# Reading the active face of a Simkania thiamine diphosphokinase, residue by residue

An exposed tryptophan is the most distinctive feature of this site: a broad aromatic surface in a loop, beside a strand that carries two neighbouring aspartates. The target is thiamine diphosphokinase from Simkania, possibly one domain of it, and the binder is a 69-residue minibinder.

Target sequence: MEDIISVEKIAVIANGAVADYDALLPALKGYDQYIAVDGGLHHCAALGVTPLFLIGDMDSVEPDMKAKFPNVKELKFKRDKDATDLELALEFLIKKNPKSITIFAGFGDRVDHSLSNLVLLSRYPGKVFLETEIEILGVIDERLELATHAGQTVSLIPMNGPALGITTDGLKWELKDDILDKSFVGISNEAVGTSVLVTLKAGDLLFSIHKKGGF

Starting binder sequence: MSRRLRRLRRLYRALLESGGRDTPASRELMRELREHRPGEFRDGNPPPLPPEVRAVLREAWEEYRRERR

The tryptophan is the target's Trp173, and the aspartates are its Asp177 and Asp178. Close by lie Ile179, Lys182, Phe184 and Ser188, with Lys201 and Ala202 on another strand. In the starting model, the binder's Arg42 and Asn45 cover Trp173, while its Phe41 and Pro46 sit against Phe184. Contacts and outcomes alike reflect how a structure prediction model sees the interface; nothing here has been measured in a laboratory.

## Lys182, Ile179 and the acidic strand

Trial 1 is D22T. Asp22 lies in a binder loop, where its negative charge forms a salt bridge with the target's Lys182. Against the running best, here the starting design, the mutation is predicted to be severely harmful. The model no longer settles on a confident placement, so Thr22 has no contacts to interpret. A likely reason is that threonine has no charge to offer the lysine. Asp22 stays.

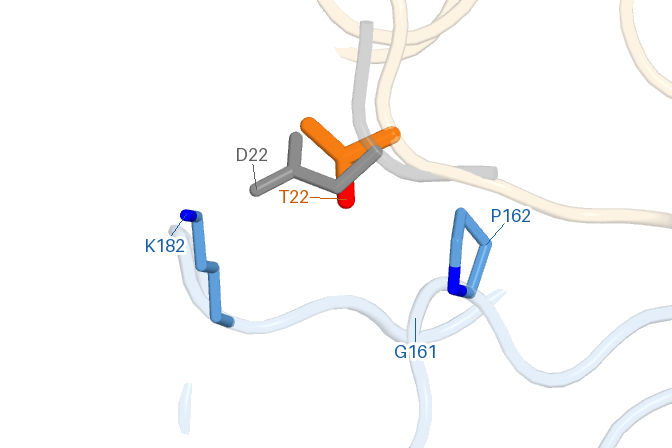
D22T, with the old side chain in gray, the new one in orange and the target's Gly161, Pro162 and Lys182 in blue. The close-ups each come from a single predicted structure, whose polar contacts are dashed; the text goes by what most predictions agree on, which may be fewer bonds.

Trial 2 is D22M, at the same position and with the same salt bridge at stake. Methionine is longer than threonine and could offer Lys182 a greasy surface instead of a charge. It underperforms the running best by a wide margin in silico, again without a reliable pose. This fits the idea that an uncharged side chain cannot replace aspartate here. The starting design is still the one to build on.

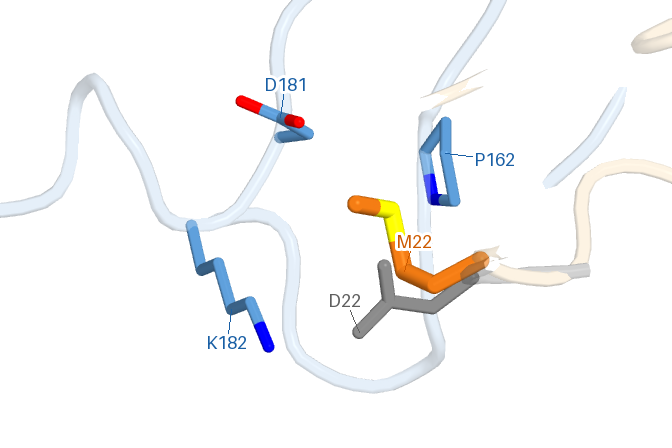
D22M, laid onto the earlier design's pose, with the target's Pro162, Asp181 and Lys182.

Trial 3 is Y12R. Tyr12, on the binder's first helix, rests its ring against the target's Ile179. The arginine variant is expected to be a far weaker binder than the running best, and its position at the interface cannot be modelled with confidence. Trading an aromatic ring for a charged chain probably suits a nonpolar isoleucine poorly. Tyr12 is kept.

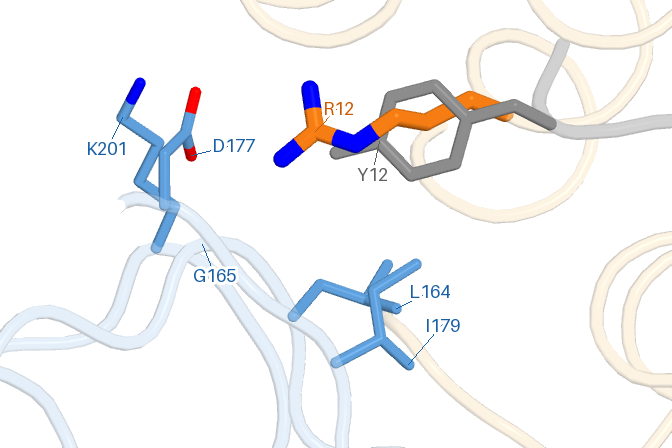
Y12R, with the target's Leu164, Gly165, Asp177, Ile179 and Lys201.

Trial 4 is R37L. Arg37 sits in the loop after the second helix and forms a salt bridge with the target's Asp178. With leucine there, the design falls far behind the running best in silico, and no dependable pose emerges. Leucine is nonpolar and cannot pair with the aspartate, which is the probable cost. Arg37 remains.

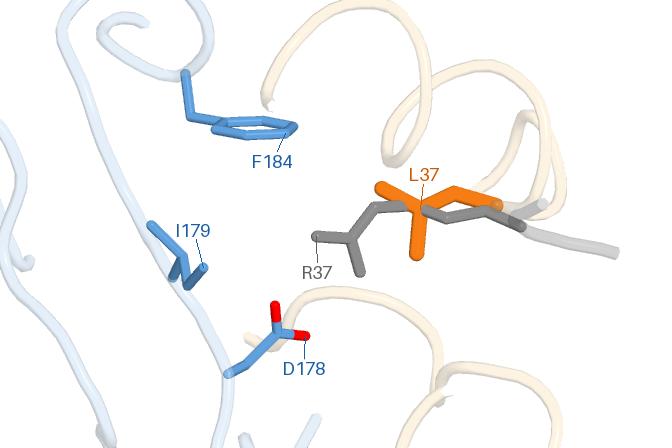
R37L, laid onto the earlier design's pose, with the target's Asp178, Ile179 and Phe184.

Trial 5 is R54K. Arg54, on the third helix, lies along the target's Lys176, next to the acidic pair. Lysine keeps the positive charge but has a smaller, differently shaped end group. Even so, the mutation is predicted to be very harmful relative to the running best, and the model gives no trustworthy contacts for Lys54. Charge alone therefore seems insufficient; arginine's larger, flatter head may matter. Arg54 stays.

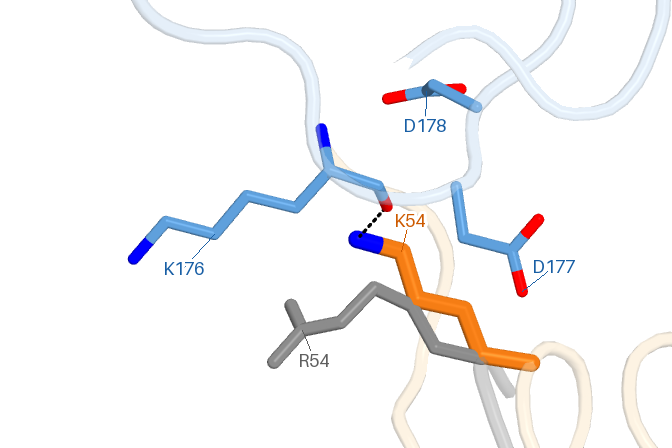
R54K, with the target's Lys176, Asp177 and Asp178.

## Binder loops and helix beside Leu164, Lys176 and Ala202

Trial 6 is A60V. Ala60 is in the loop before the binder's last helix and has no steady contact with the target. The mutation is predicted to be helpful: the design outperforms the running best, and A60V is carried forward. Val60 makes no steady contact of its own. Nearby, though, Arg58 gains a salt bridge with the target's Asp177, and Trp61 now also rests on Ala202. The bulkier valine may nudge its neighbours, but the contacts do not prove that link.

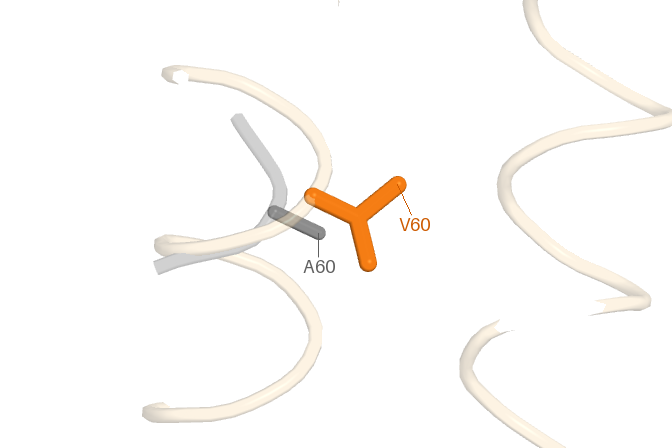
A60V, where no target residue is close enough to be drawn.

Trial 7 is G20K. Gly20, in the loop after the first helix, only grazes the target's Pro162. Lysine adds a long, charged chain. The result is predicted to be harmless, about level with the running best, so the mutation is not adopted. Lys20 now lies against Leu164 and Ala202, while the salt bridge between Arg58 and Asp177 disappears. The new contact may simply offset the lost one.

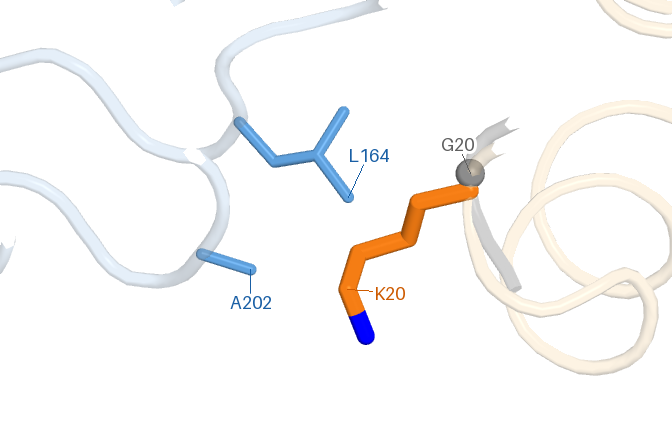
G20K, with the target's Leu164 and Ala202.

Trial 8 is R54Y, a return to the arginine beside Lys176. Tyrosine is large and aromatic but carries no positive charge. It is expected to be a much weaker binder than the running best, and the model finds no secure pose. Near the acidic strand, the missing charge is a plausible cause. Taken with R54K, this suggests that neither charge without arginine's shape nor bulk without its charge is enough. Arg54 is retained.

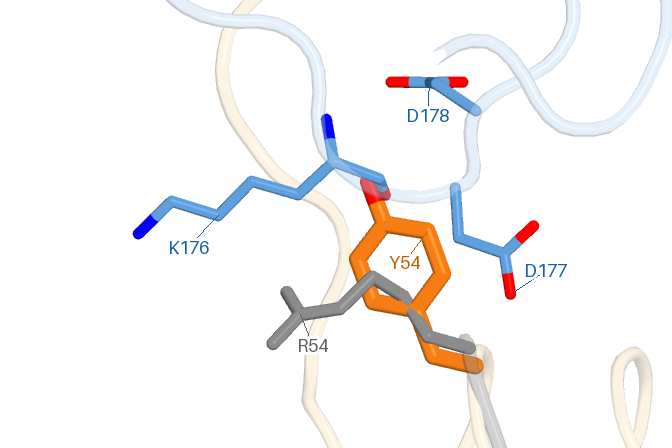
R54Y, laid onto the earlier design's pose, with the target's Lys176, Asp177 and Asp178.

## The Ser188 loop and the Phe184 patch

Trial 9 is D43T. In the running best, Asp43 sits in a binder loop and makes only light contact with the target's Trp173, Ile187 and Ser188. Threonine is similar in size but uncharged. In silico the two designs come out about even, and the running best keeps its aspartate. Thr43 makes a slight contact with Ile187 alone, and the salt bridge between Arg58 and Asp177 is lost. With so little contact at this position to begin with, there may be little to lose.

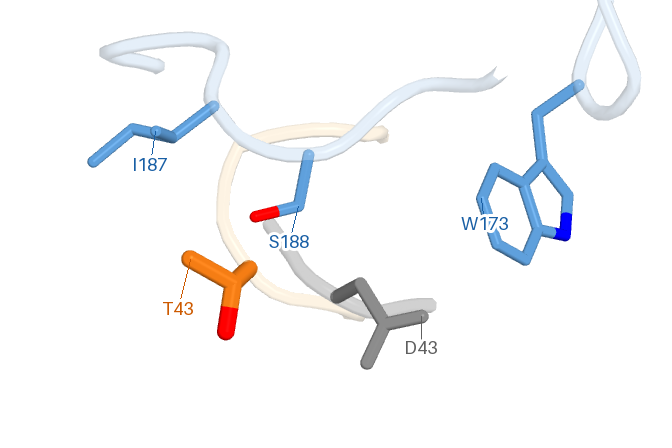
D43T, with the target's Trp173, Ile187 and Ser188.

Trial 10 is M30G. Met30, on the second helix, reaches the target's Ile179, Asp181 and Phe184. Glycine has no side chain to put in its place. The mutation is predicted to be highly harmful against the running best, and the model loses confidence in the pose. The likeliest reason is the loss of nonpolar bulk against Ile179 and Phe184. Met30 stays.

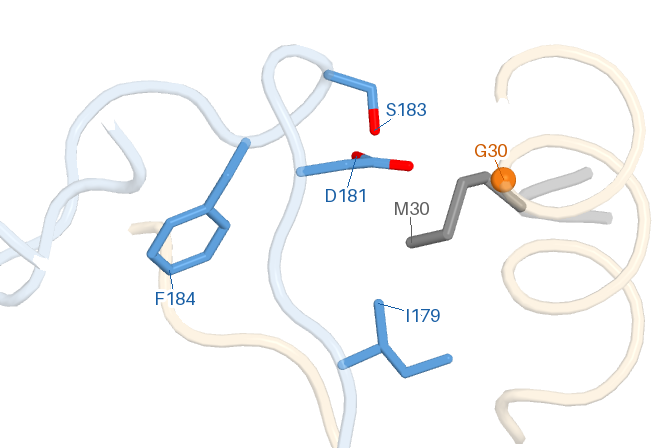
M30G, with the target's Ile179, Asp181, Ser183 and Phe184.

## Lys182 again, and positions set back from the surface

Trial 11 is R65K. Arg65 is on the binder's last helix and has no steady contact with the target; lysine preserves its positive charge. The variant is expected to be a stronger binder than the running best, so R65K joins A60V in the design. Lys65 has no steady contact either, and the salt bridge between Arg58 and Asp177 is absent from this model. The listed contacts therefore do not explain the gain.

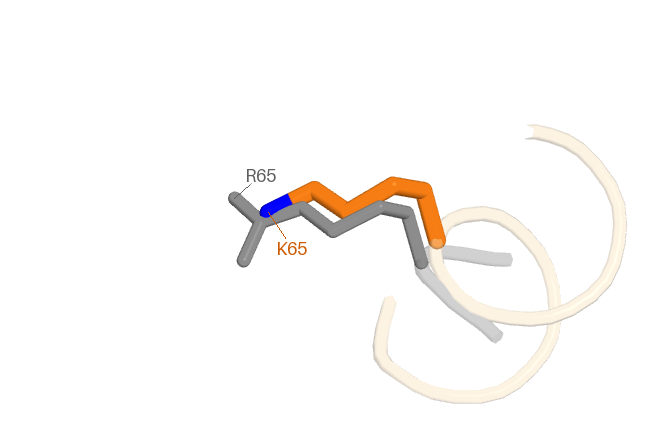
R65K, where no target residue is close enough to be drawn.

Trial 12 is D22E. Asp22 still pairs with the target's Lys182, and glutamate keeps the negative charge on a longer side chain. Nevertheless, the variant underperforms the running best badly in silico, with no clear pose to examine. Since the charge is unchanged, the added length is the natural suspect. Across threonine, methionine and glutamate, only the original aspartate holds up. It stays.

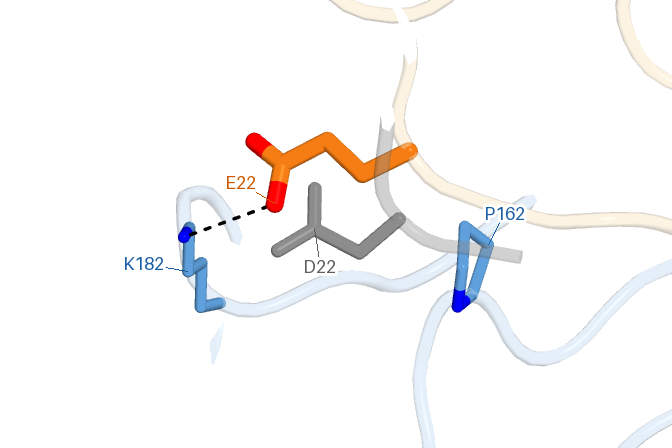
D22E, with the target's Pro162 and Lys182.

Trial 13 is L8V. Leu8 is on the first helix, without steady contact with the target, and valine is a slightly smaller nonpolar residue. The change looks mild, yet it is predicted to be strongly harmful relative to the running best. Val8 also stays clear of the target. Elsewhere, Asn45's side chain gains a hydrogen bond to the backbone of Ile187, while the backbone-to-backbone hydrogen bond between Asp43 and Ser188 is lost. These shifts do not clearly account for so large a drop. Leu8 is kept.

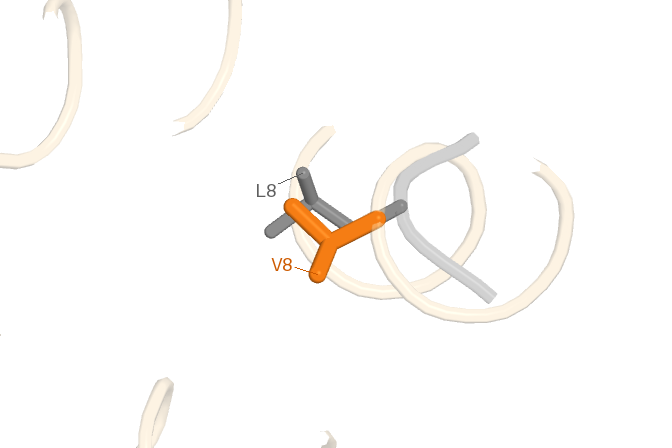
L8V, where no target residue is close enough to be drawn.

## The Lys201 edge and the loop at Ser188

Trial 14 is W61P. Trp61 lies in the loop before the last helix, against the target's Lys201 and Ala202. Proline is much smaller and has no aromatic ring. The mutation is predicted to be helpful against the running best, and W61P is carried forward with A60V and R65K. Pro61 itself makes no steady contact. Arg58, however, regains its salt bridge with Asp177 and forms a hydrogen bond from its backbone to Lys201, while Val60 settles on Leu164. In exchange, Met30 leaves Leu180, Leu33 leaves Ile179, and Arg27 no longer crowds the like-charged Lys182. Removing the bulky tryptophan may make room for its neighbours.

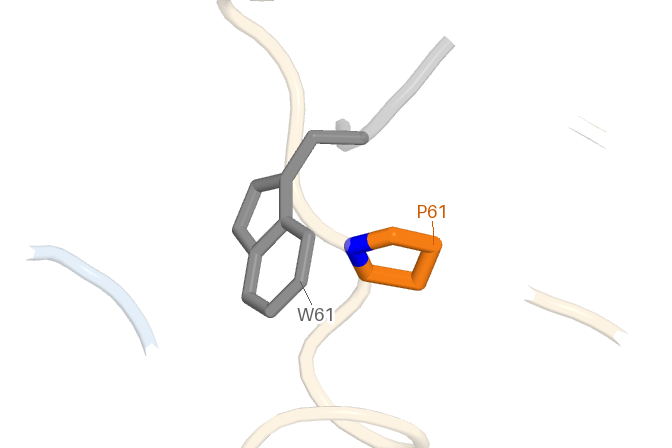
W61P, with the old binder laid onto the new pose and no target residue close enough to be drawn.

Trial 15 is R58D. Arg58, on the third helix, now holds both the salt bridge with Asp177 and the backbone hydrogen bond to Lys201. Aspartate reverses its charge. The variant is expected to be a far weaker binder than the running best. Asp58 does form a salt bridge with Lys201, but it also places like charge beside Asp177, a probable penalty. Asp43 loses its contacts with Ser188, and Arg68's side chain loses a hydrogen bond to the backbone of Pro162. Arg58 remains.

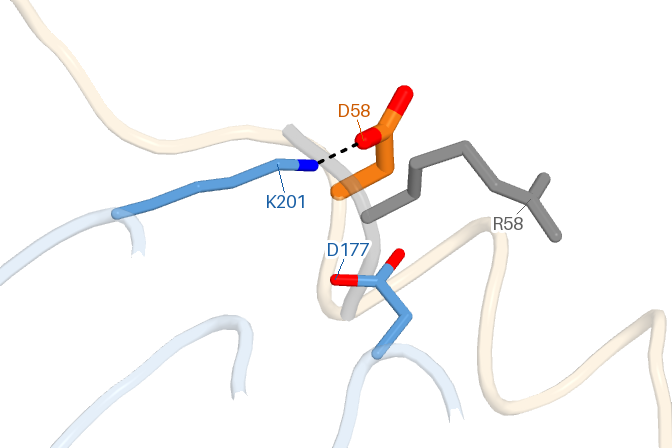
R58D, with the target's Asp177 and Lys201.

Trial 16 is D43T, the same substitution as in trial 9 but on a changed background. Asp43 now rests on Ser188 and shares a backbone-to-backbone hydrogen bond with it. This time the mutation is predicted to be severely harmful compared with the running best. Thr43 merely grazes Ile187, and Arg68's side chain loses its hydrogen bonds to the backbones of Asn160 and Pro162. Asp43 has more contact to lose here than it did before, which may be why the same change costs more. Asp43 stays.

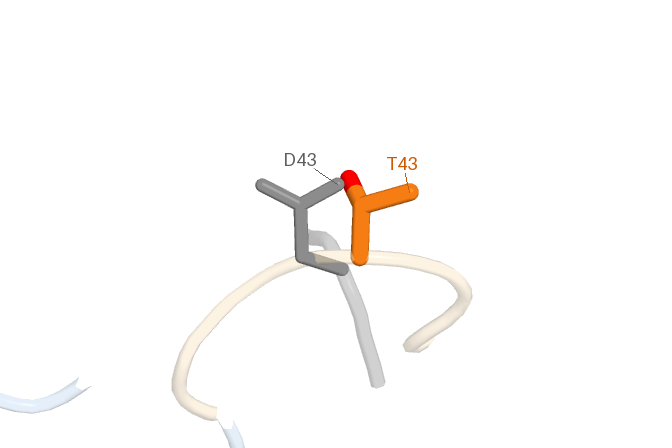
D43T, with the old binder laid onto the new pose and no target residue close enough to be drawn.

## The assembled design

The overall best is the design from trial 14, which combines A60V + R65K + W61P. It outperforms the starting design by a wide margin in silico, and its modelled interface is confident.

Final binder sequence: MSRRLRRLRRLYRALLESGGRDTPASRELMRELREHRPGEFRDGNPPPLPPEVRAVLREVPEEYKRERR

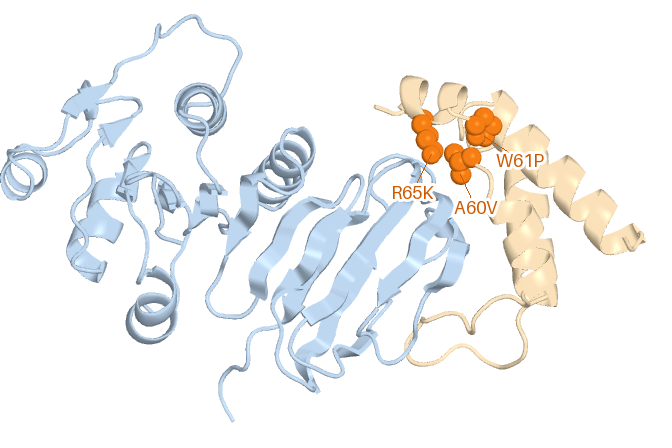
The whole final complex, with the target in pale blue, the binder in pale orange and the side chains that differ from the start as orange spheres.

## What this target wants from a binder

The predictions favor matching charges around the acidic strand. Arginine at binder position 37 pairs with Asp178, and arginine at 58 pairs with Asp177. Losing the latter contact is not always costly in the models, but reversing the charge at 58 is. Position 54, against Lys176 and Asp177, favors arginine specifically: both lysine and tyrosine fail there. On the other side, Lys182 calls for aspartate at position 22, since neither uncharged residues nor the longer glutamate is tolerated.

The nonpolar patch around Ile179 and Phe184 favors a substantial side chain at position 30, where glycine is predicted to fail. Phe41 and Pro46 also lie against Phe184 in the final model, while Arg42 and Asn45 cover Trp173. Those four are untested, so they are sensible to keep rather than proven essential. Tyr12 mattered when it was tested in the starting design, but it has no listed contact in the final one.

Near Leu164 and Lys201, the predictions favor a compact loop, with valine at 60 and proline at 61, over a bulky tryptophan at 61. Lysine at 65 also helps, for reasons the contacts leave open. Aspartate at 43 is best kept, because its value depends on the surrounding design. Above all, avoid placing negative charge beside Asp177, removing the charged partners of Asp178 and Lys182, or assuming that a residue without target contact, such as Leu8, is free to change.